User: Which surface of the target, a bacterial polymerase beta nucleotidyltransferase domain-containing protein, does this antibody Fv cover?

Target: MERIYEEIAKIGRRNRVQKIVLFGSRARNTNHEKSDIDIAVYGCDDFEQFQHEVEEQTWTLLQYDIIDMEQDGISEELKQEIKKDGVILYEKI

Starting Fv: VH: QVQLQESGPGLVKPSETLSLTCTVSGYTITPDYMWNWIRQPFGKGLEWMGYITYDGRTKFNPSLKNRVTISRDTSKNQFSLKLSSVTAADTAVYYCARYEPDTEIFYWGQGTTVTVSS VL: DIQMTQSPSSLSASVGDRVTITCRASQDIGNYLNWYQQKPGKAPKLLIYYASTLESGVPSRFSGSGSGTDYTFTISSLQPEDIATYFCQQYFTLPLTFGGGTKLEIK

Modelled complex:
Amino acid sequence: MERIYEEIAKIGRRNRVQKIVLFGSRARNTNHEKSDIDIAVYGCDDFEQFQHEVEEQTWTLLQYDIIDMEQDGISEELKQEIKKDGVILYEKI
Amino acid sequence: QVQLQESGPGLVKPSETLSLTCTVSGYTITPDYMWNWIRQPFGKGLEWMGYITYDGRTKFNPSLKNRVTISRDTSKNQFSLKLSSVTAADTAVYYCARYEPDTEIFYWGQGTTVTVSS
Amino acid sequence: DIQMTQSPSSLSASVGDRVTITCRASQDIGNYLNWYQQKPGKAPKLLIYYASTLESGVPSRFSGSGSGTDYTFTISSLQPEDIATYFCQQYFTLPLTFGGGTKLEIK
């Protein structure tokens, strides 16, 4: 898992995103080995490019649930989950 | 003792489709592995071509420009490669290989030589 | 794509010599690099993974080092059975890419 998170962080850096946060069962350590990788991305100008790079370039059989936190309609429940359980994978200095 | 064996024609004419099969023994094709094709042109380095999973998901090397198809037949413990529109540049030794994500180890087949010639 | 530049392309050395082979990645690969040995007519055999960790059963004369973009493979004392071609391979990101190989001969 550590390699995959490093790979995601590098993709975030080259796409100049502000922050990437792991959430969901993997962030809570309640996941199974085949659980999806749930990530929230902040400050991403080209979300489609970021999503494409994460989904097509990472060396894993696991699937992603990638949330653009700049879009409208993000639920308060999701925001509170990320605040409570989120694990930062990448943050711009 | 996983074993992978490549089979198929050793000679293919230009513009035709190269077709190979990898037969897996000692293991069943399972959802925990990636089943790869990797080739080695003579005198050159290895090139990863793509993989298939048990549930049929694929990824391919973009350098192959959609010429690659990988499929599986789980009832026969086989997965297969098709490479369309071949040229002399596709002459290589072709390997199938299992990748296990938990250990990060490839288990290689024996390799089969395919020559593309008129 | 991450380009792996391997040097030298061929090398001739005597039994007992120290042999060094290098790979340079076109970008940082975080130590996710394998070294393989390939004998004529055989598939590659993994020797070293994660840049420096010996695979089980591999003799201790083989070693790997490096980080970031620059990686080194060493045979501390060359043996006759080490005649082979050696490859590096990055597994940080897709597509997986390999070095061009180093053909090692004993003179």

Reply: It covers a helix bearing Arg3, Glu6, Glu7 and Lys10, a stretch from Glu55 through the loop holding Trp59 and Leu61, and Lys34 in another loop. Every structure and outcome here is computed, not measured. H: and L: mark the binder's heavy and light chains, each numbered sequentially; target residues have no prefix.

User: H:Phe106 in CDR-H3 grazes Trp59. What does H:F106L do?

Reply: Predicted affinity is essentially unchanged, so the starting design remains the incumbent, the best so far. Leucine makes no stable target contact, suggesting that the ring contributes little.

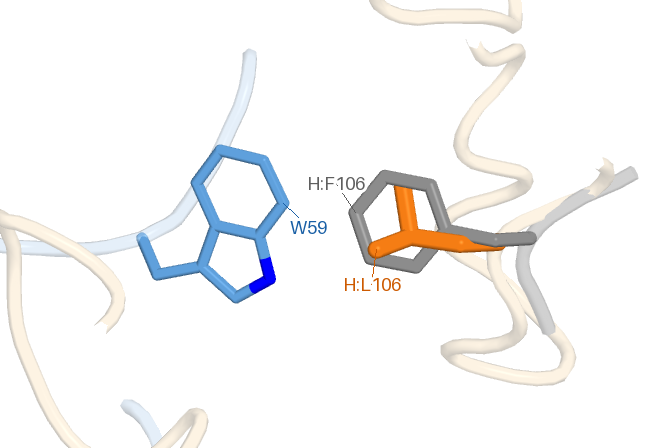
H:F106L beside Trp59, with the old side chain gray, the new one orange and target residues blue. Here and below, any dashes link polar atoms that lie close in one sampled model; some don't hold up in repeat predictions, and the text doesn't count them.

User: What about H:M34A with H:E104D? The CDR-H1 methionine rests against Trp59, Thr60 and Leu61; the CDR-H3 glutamate brushes Arg3.

Reply: This mutant comes out ahead in the prediction and becomes the incumbent. H:Asp104 forms a salt bridge with Arg3. H:Ala34 keeps only Leu61, which H:Tyr51 and H:Tyr99 now also reach. Charge pairing or relieved crowding could explain the gain.

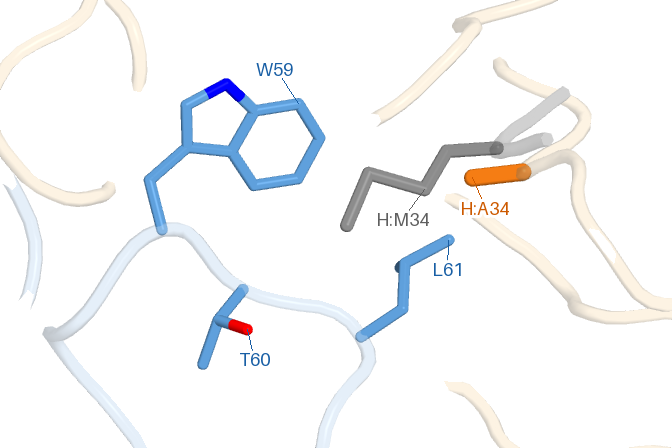
H:M34A with Trp59, Thr60 and Leu61.

User: How do H:D32L, H:W35F, H:Y99W and L:T93R fare? H:Asp32 pairs with Lys34, H:Trp35 has no stable contact, H:Tyr99 hydrogen-bonds to Trp59 and touches Leu61, and L:Thr93 bonds to Glu7 and the Gln57 backbone.

Reply: They bring a large predicted loss and are dropped. No reliable binding arrangement emerges; the larger tryptophan and arginine may crowd the interface.

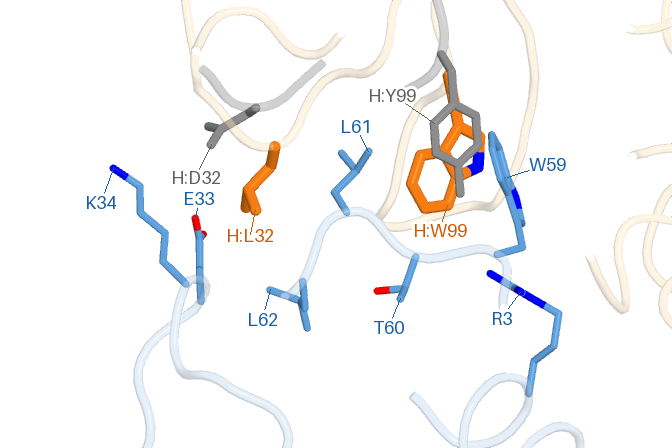
H:Y99W and H:D32L with target residues including Lys34, Trp59 and Leu61.

User: And H:Y33S, H:N36D, H:R57Y and L:D28Y? H:Tyr33 skims Leu61, H:Asn36 skims Trp59, H:Arg57 bonds to the Leu61 backbone, and L:Asp28 salt-bridges Lys10.

Reply: Predicted affinity decreases sharply, leaving the incumbent in place. The complex is too uncertain to read, though tyrosine cannot replace aspartate's charge opposite Lys10.

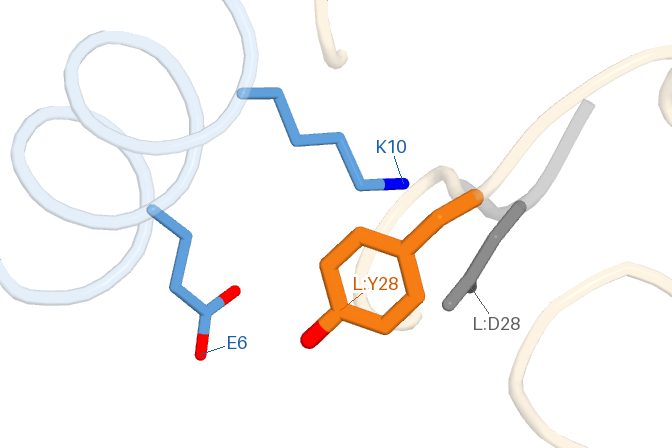
L:D28Y, overlaid on the earlier design's pose, near Glu6 and Lys10.

User: H:Asp104 pairs with Arg3. What happens with H:D104G alone?

Reply: It comes out behind in the prediction, without a dependable pose, so aspartate stays. Glycine removes the charge and may loosen CDR-H3.

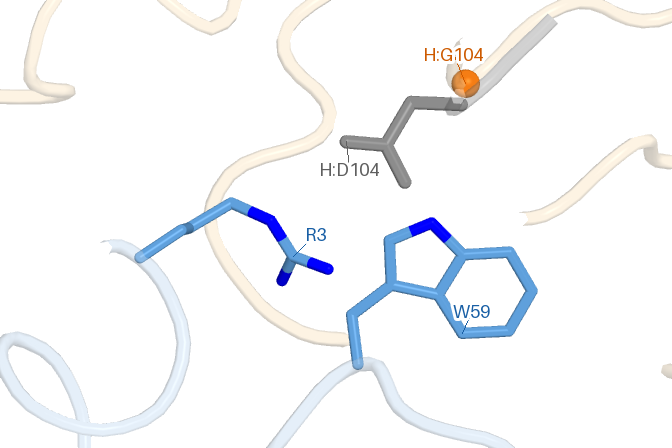
H:D104G near Arg3 and Trp59.

User: What about H:Y51F and L:I29M? The CDR-H2 tyrosine lies against Trp59 and Leu61; the CDR-L1 isoleucine just reaches Lys10.

Reply: A predicted gain makes this the incumbent. H:Phe51 keeps the same packing, L:Met29 has no lasting contact, and H:Tyr99 trades Leu61 for a hydrogen bond to Arg3. Shedding a hydroxyl may suit this hydrophobic patch, but neither substitution is isolated.

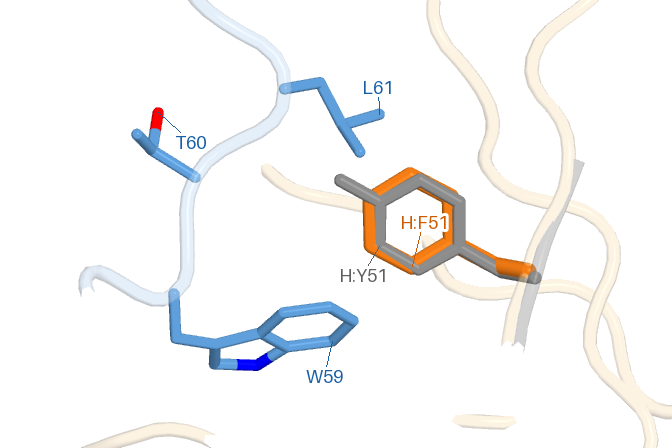
H:Y51F beside Trp59, Thr60 and Leu61.

User: Consider H:F51L, L:Y32D, L:Y91W and L:L94F. H:Phe51 meets Trp59 and Leu61, both tyrosines touch Arg3, L:Tyr32 also bonds to Glu6, and L:Leu94 lies along Gln57 to Trp59.

Reply: The mutant falls far behind in the prediction and is discarded. Its placement is unresolved, but aspartate could repel Glu6, and the bulkier CDR-L3 rings may not fit.

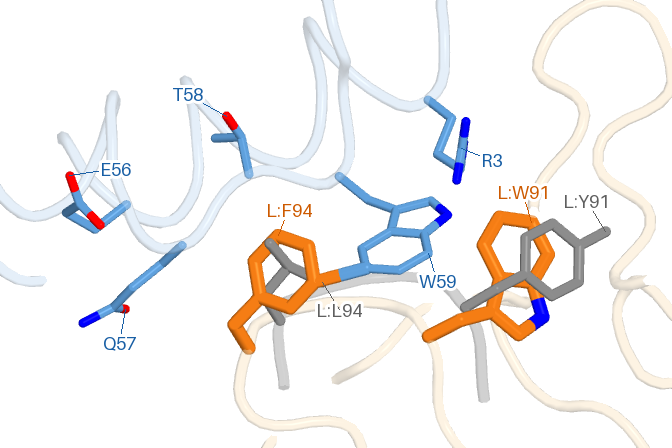
L:L94F and L:Y91W with Arg3 and Glu56 through Trp59.

User: And H:T28S with L:T93S? H:Thr28 has no stable contact; L:Thr93 bonds to Glu7 and the Gln57 backbone.

Reply: The prediction is about level, and the incumbent stands. L:Ser93 rests against Glu7 without either hydrogen bond, so those bonds seem dispensable.

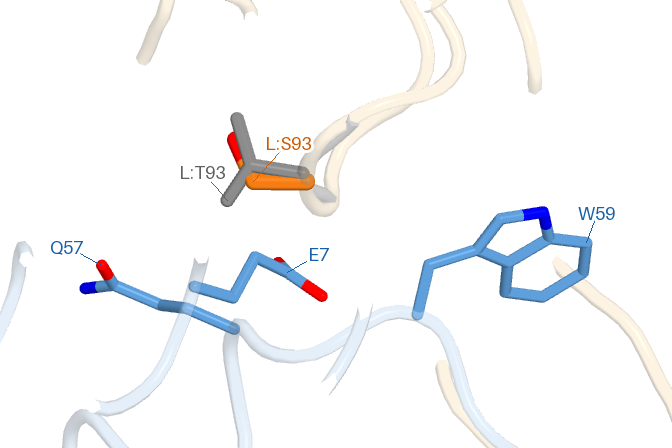
L:T93S with Glu7, Gln57 and Trp59.

User: H:Phe51 sits against Trp59 and Leu61, and H:Asp104 pairs with Arg3. What does reverting with H:F51Y and H:D104E do?

Reply: Predicted affinity hardly moves, so neither is adopted. Tyrosine keeps the packing and glutamate the salt bridge. Either ring and either acid appear acceptable, which cautions against crediting the earlier gains to these positions alone.

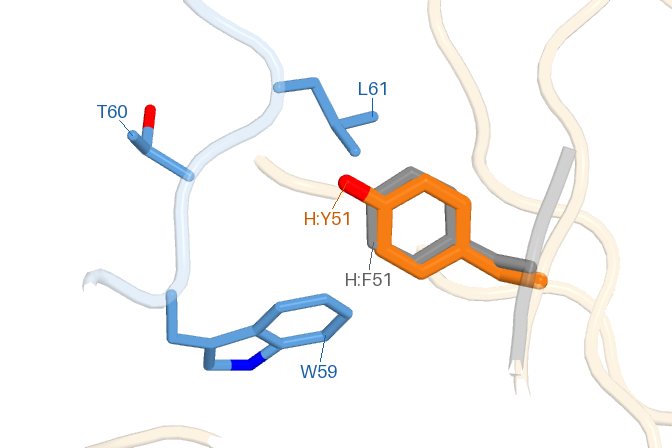
H:F51Y beside Trp59, Thr60 and Leu61.

User: Suppose H:T28S and L:T93S join H:Y99G and L:N31S? H:Tyr99 bonds to Arg3 and Trp59, L:Thr93 to Glu7 and Gln57; the others lack steady contacts.

Reply: Predicted affinity increases, and all four carry forward. H:Gly99 makes no stable contact, and L:Ser93 touches Glu7. H:Ala34 shifts from Leu61 to Trp59, H:Thr53 replaces H:Phe51 against Leu61, and H:Tyr54 meets Lys34, which loses its salt bridge to H:Asp32. Removing the ring may let the heavy chain resettle, although L:N31S could contribute.

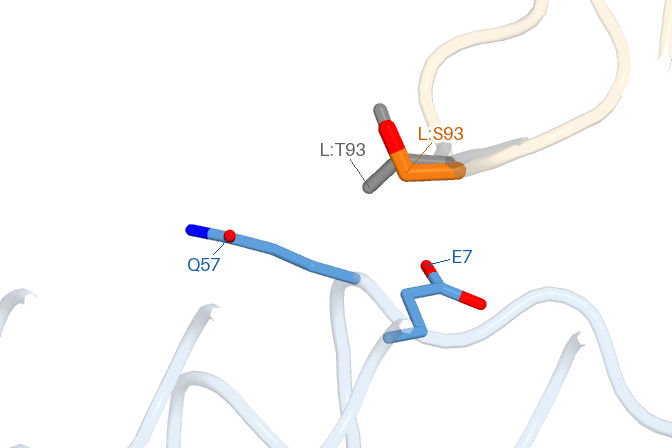
L:T93S near Glu7 and Gln57.

User: What of H:A34L, H:E100V, H:P101I and L:L94F? All four original residues touch Trp59, H:Glu100 only lightly, and H:Pro101 also covers Thr60 and Leu61.

Reply: The predicted loss is large, and the incumbent holds. With no credible pose, overcrowding around Trp59 is only a guess.

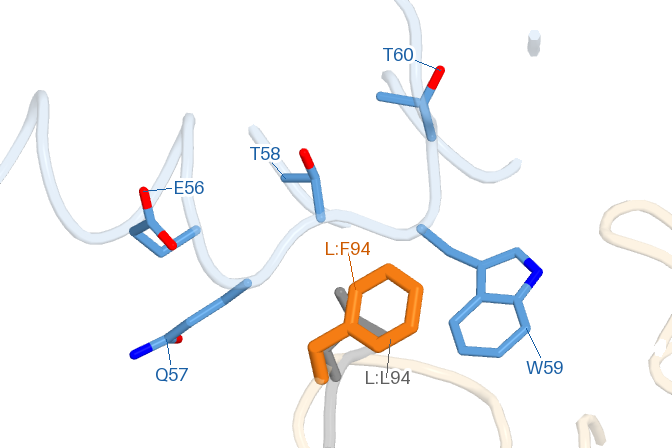
L:L94F beside Glu56 through Thr60.

User: And H:R57M, H:P101I, L:F92L and L:L94F? H:Arg57 contacts Leu61 and Gln63, H:Pro101 and L:Leu94 touch Trp59, and L:Phe92 spans the helix from Arg3 to Lys10.

Reply: This mutant comes out far behind in the prediction, with no convincing placement, and is set aside. Methionine cannot supply arginine's hydrogen bond, and leucine probably covers less helix. L:L94F recurs in large losses, but never alone.

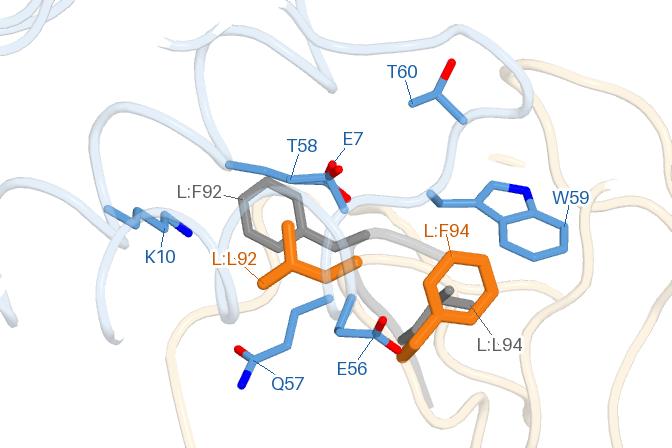
L:L94F and L:F92L with target residues including Glu7, Lys10, Gln57 and Trp59.

User: How about H:E100D, H:D102E, L:Q27T and L:T53S? H:Glu100 grazes Trp59 and L:Gln27 grazes Lys10; the others have no stable contact.

Reply: They yield a predicted gain and a new incumbent. L:Thr27 packs against Lys10 and hydrogen-bonds to it, while the other three contact little or nothing. Elsewhere, H:Tyr54 reaches Leu61. The shorter polar side chain may hold the lysine better, though the credit cannot be divided.

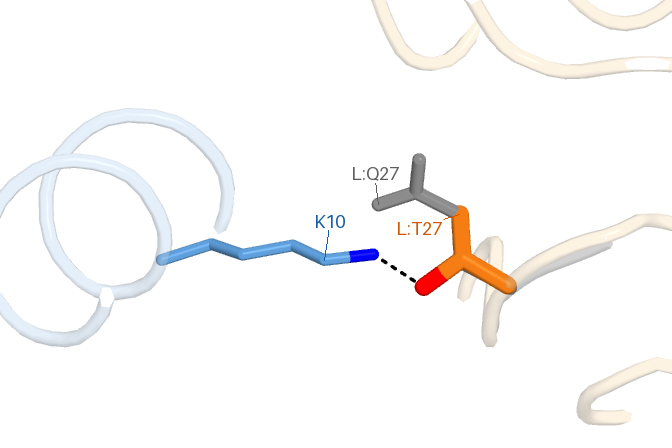
L:Q27T beside Lys10.

User: What about H:R57E, H:P101T, L:F92L and L:L96E? H:Arg57 bonds to the Leu61 backbone, H:Pro101 and L:Leu96 press on Trp59, and L:Phe92 covers Glu6, Glu7 and Lys10.

Reply: Predicted affinity decreases steeply, and none is kept. The pose is unreliable, but burying glutamate against tryptophan would probably be costly.

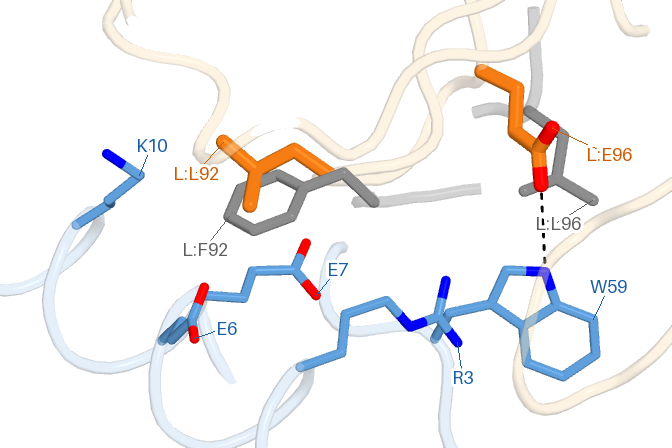
L:F92L and L:L96E with Arg3, Glu6, Glu7, Lys10 and Trp59.

User: L:Glu55 in CDR-L2 has no steady target contact. What does L:E55Q do?

Reply: It comes out ahead in the prediction and becomes the incumbent. Glutamine makes no stable contact either, so contacts do not explain the gain. Removing a negative charge might help against this glutamate-rich target.

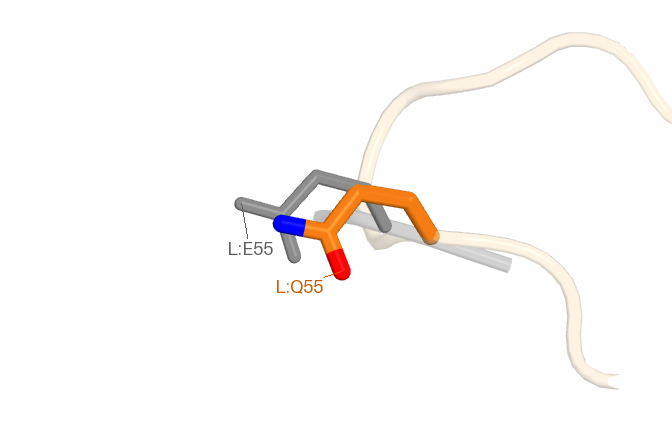
L:E55Q, with no target residue close enough to draw.

User: Which design is best overall?

Reply: That mutant, which has a confidently modelled interface and comes out far ahead of the start in the prediction.

Its sequence: VH: QVQLQESGPGLVKPSETLSLTCTVSGYSITPDYAWNWIRQPFGKGLEWMGFITYDGRTKFNPSLKNRVTISRDTSKNQFSLKLSSVTAADTAVYYCARGDPETDIFYWGQGTTVTVSS VL: DIQMTQSPSSLSASVGDRVTITCRASTDMGSYLNWYQQKPGKAPKLLIYYASSLQSGVPSRFSGSGSGTDYTFTISSLQPEDIATYFCQQYFSLPLTFGGGTKLEIK

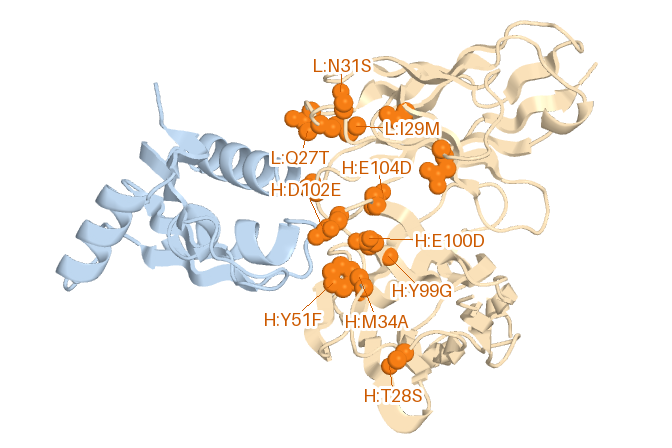
The final complex, with the target pale blue, the binder pale orange and side chains that differ from the start as orange spheres.

User: What does this target want from a binder?

Reply: The predictions favor snug hydrophobic packing around Trp59 and Leu61, from H:Pro101, L:Leu94, L:Leu96 and aromatics at H:51 and H:54, with small residues at H:34 and H:99. Along the helix, the best design uses aromatic L:Tyr32, L:Tyr91 and L:Phe92, plus polar L:Thr27 at Lys10. H:Arg57 and H:Lys59 donate hydrogen bonds to the target backbone.

They also favor an acid over glycine at H:104, although that aspartate ends up bonded to Trp59 rather than Arg3, and glutamine over glutamate at L:55. They lean against added bulk or charge around Trp59 and against replacing H:Arg57, H:Pro101 or L:Phe92, though those warnings come only from combined substitutions.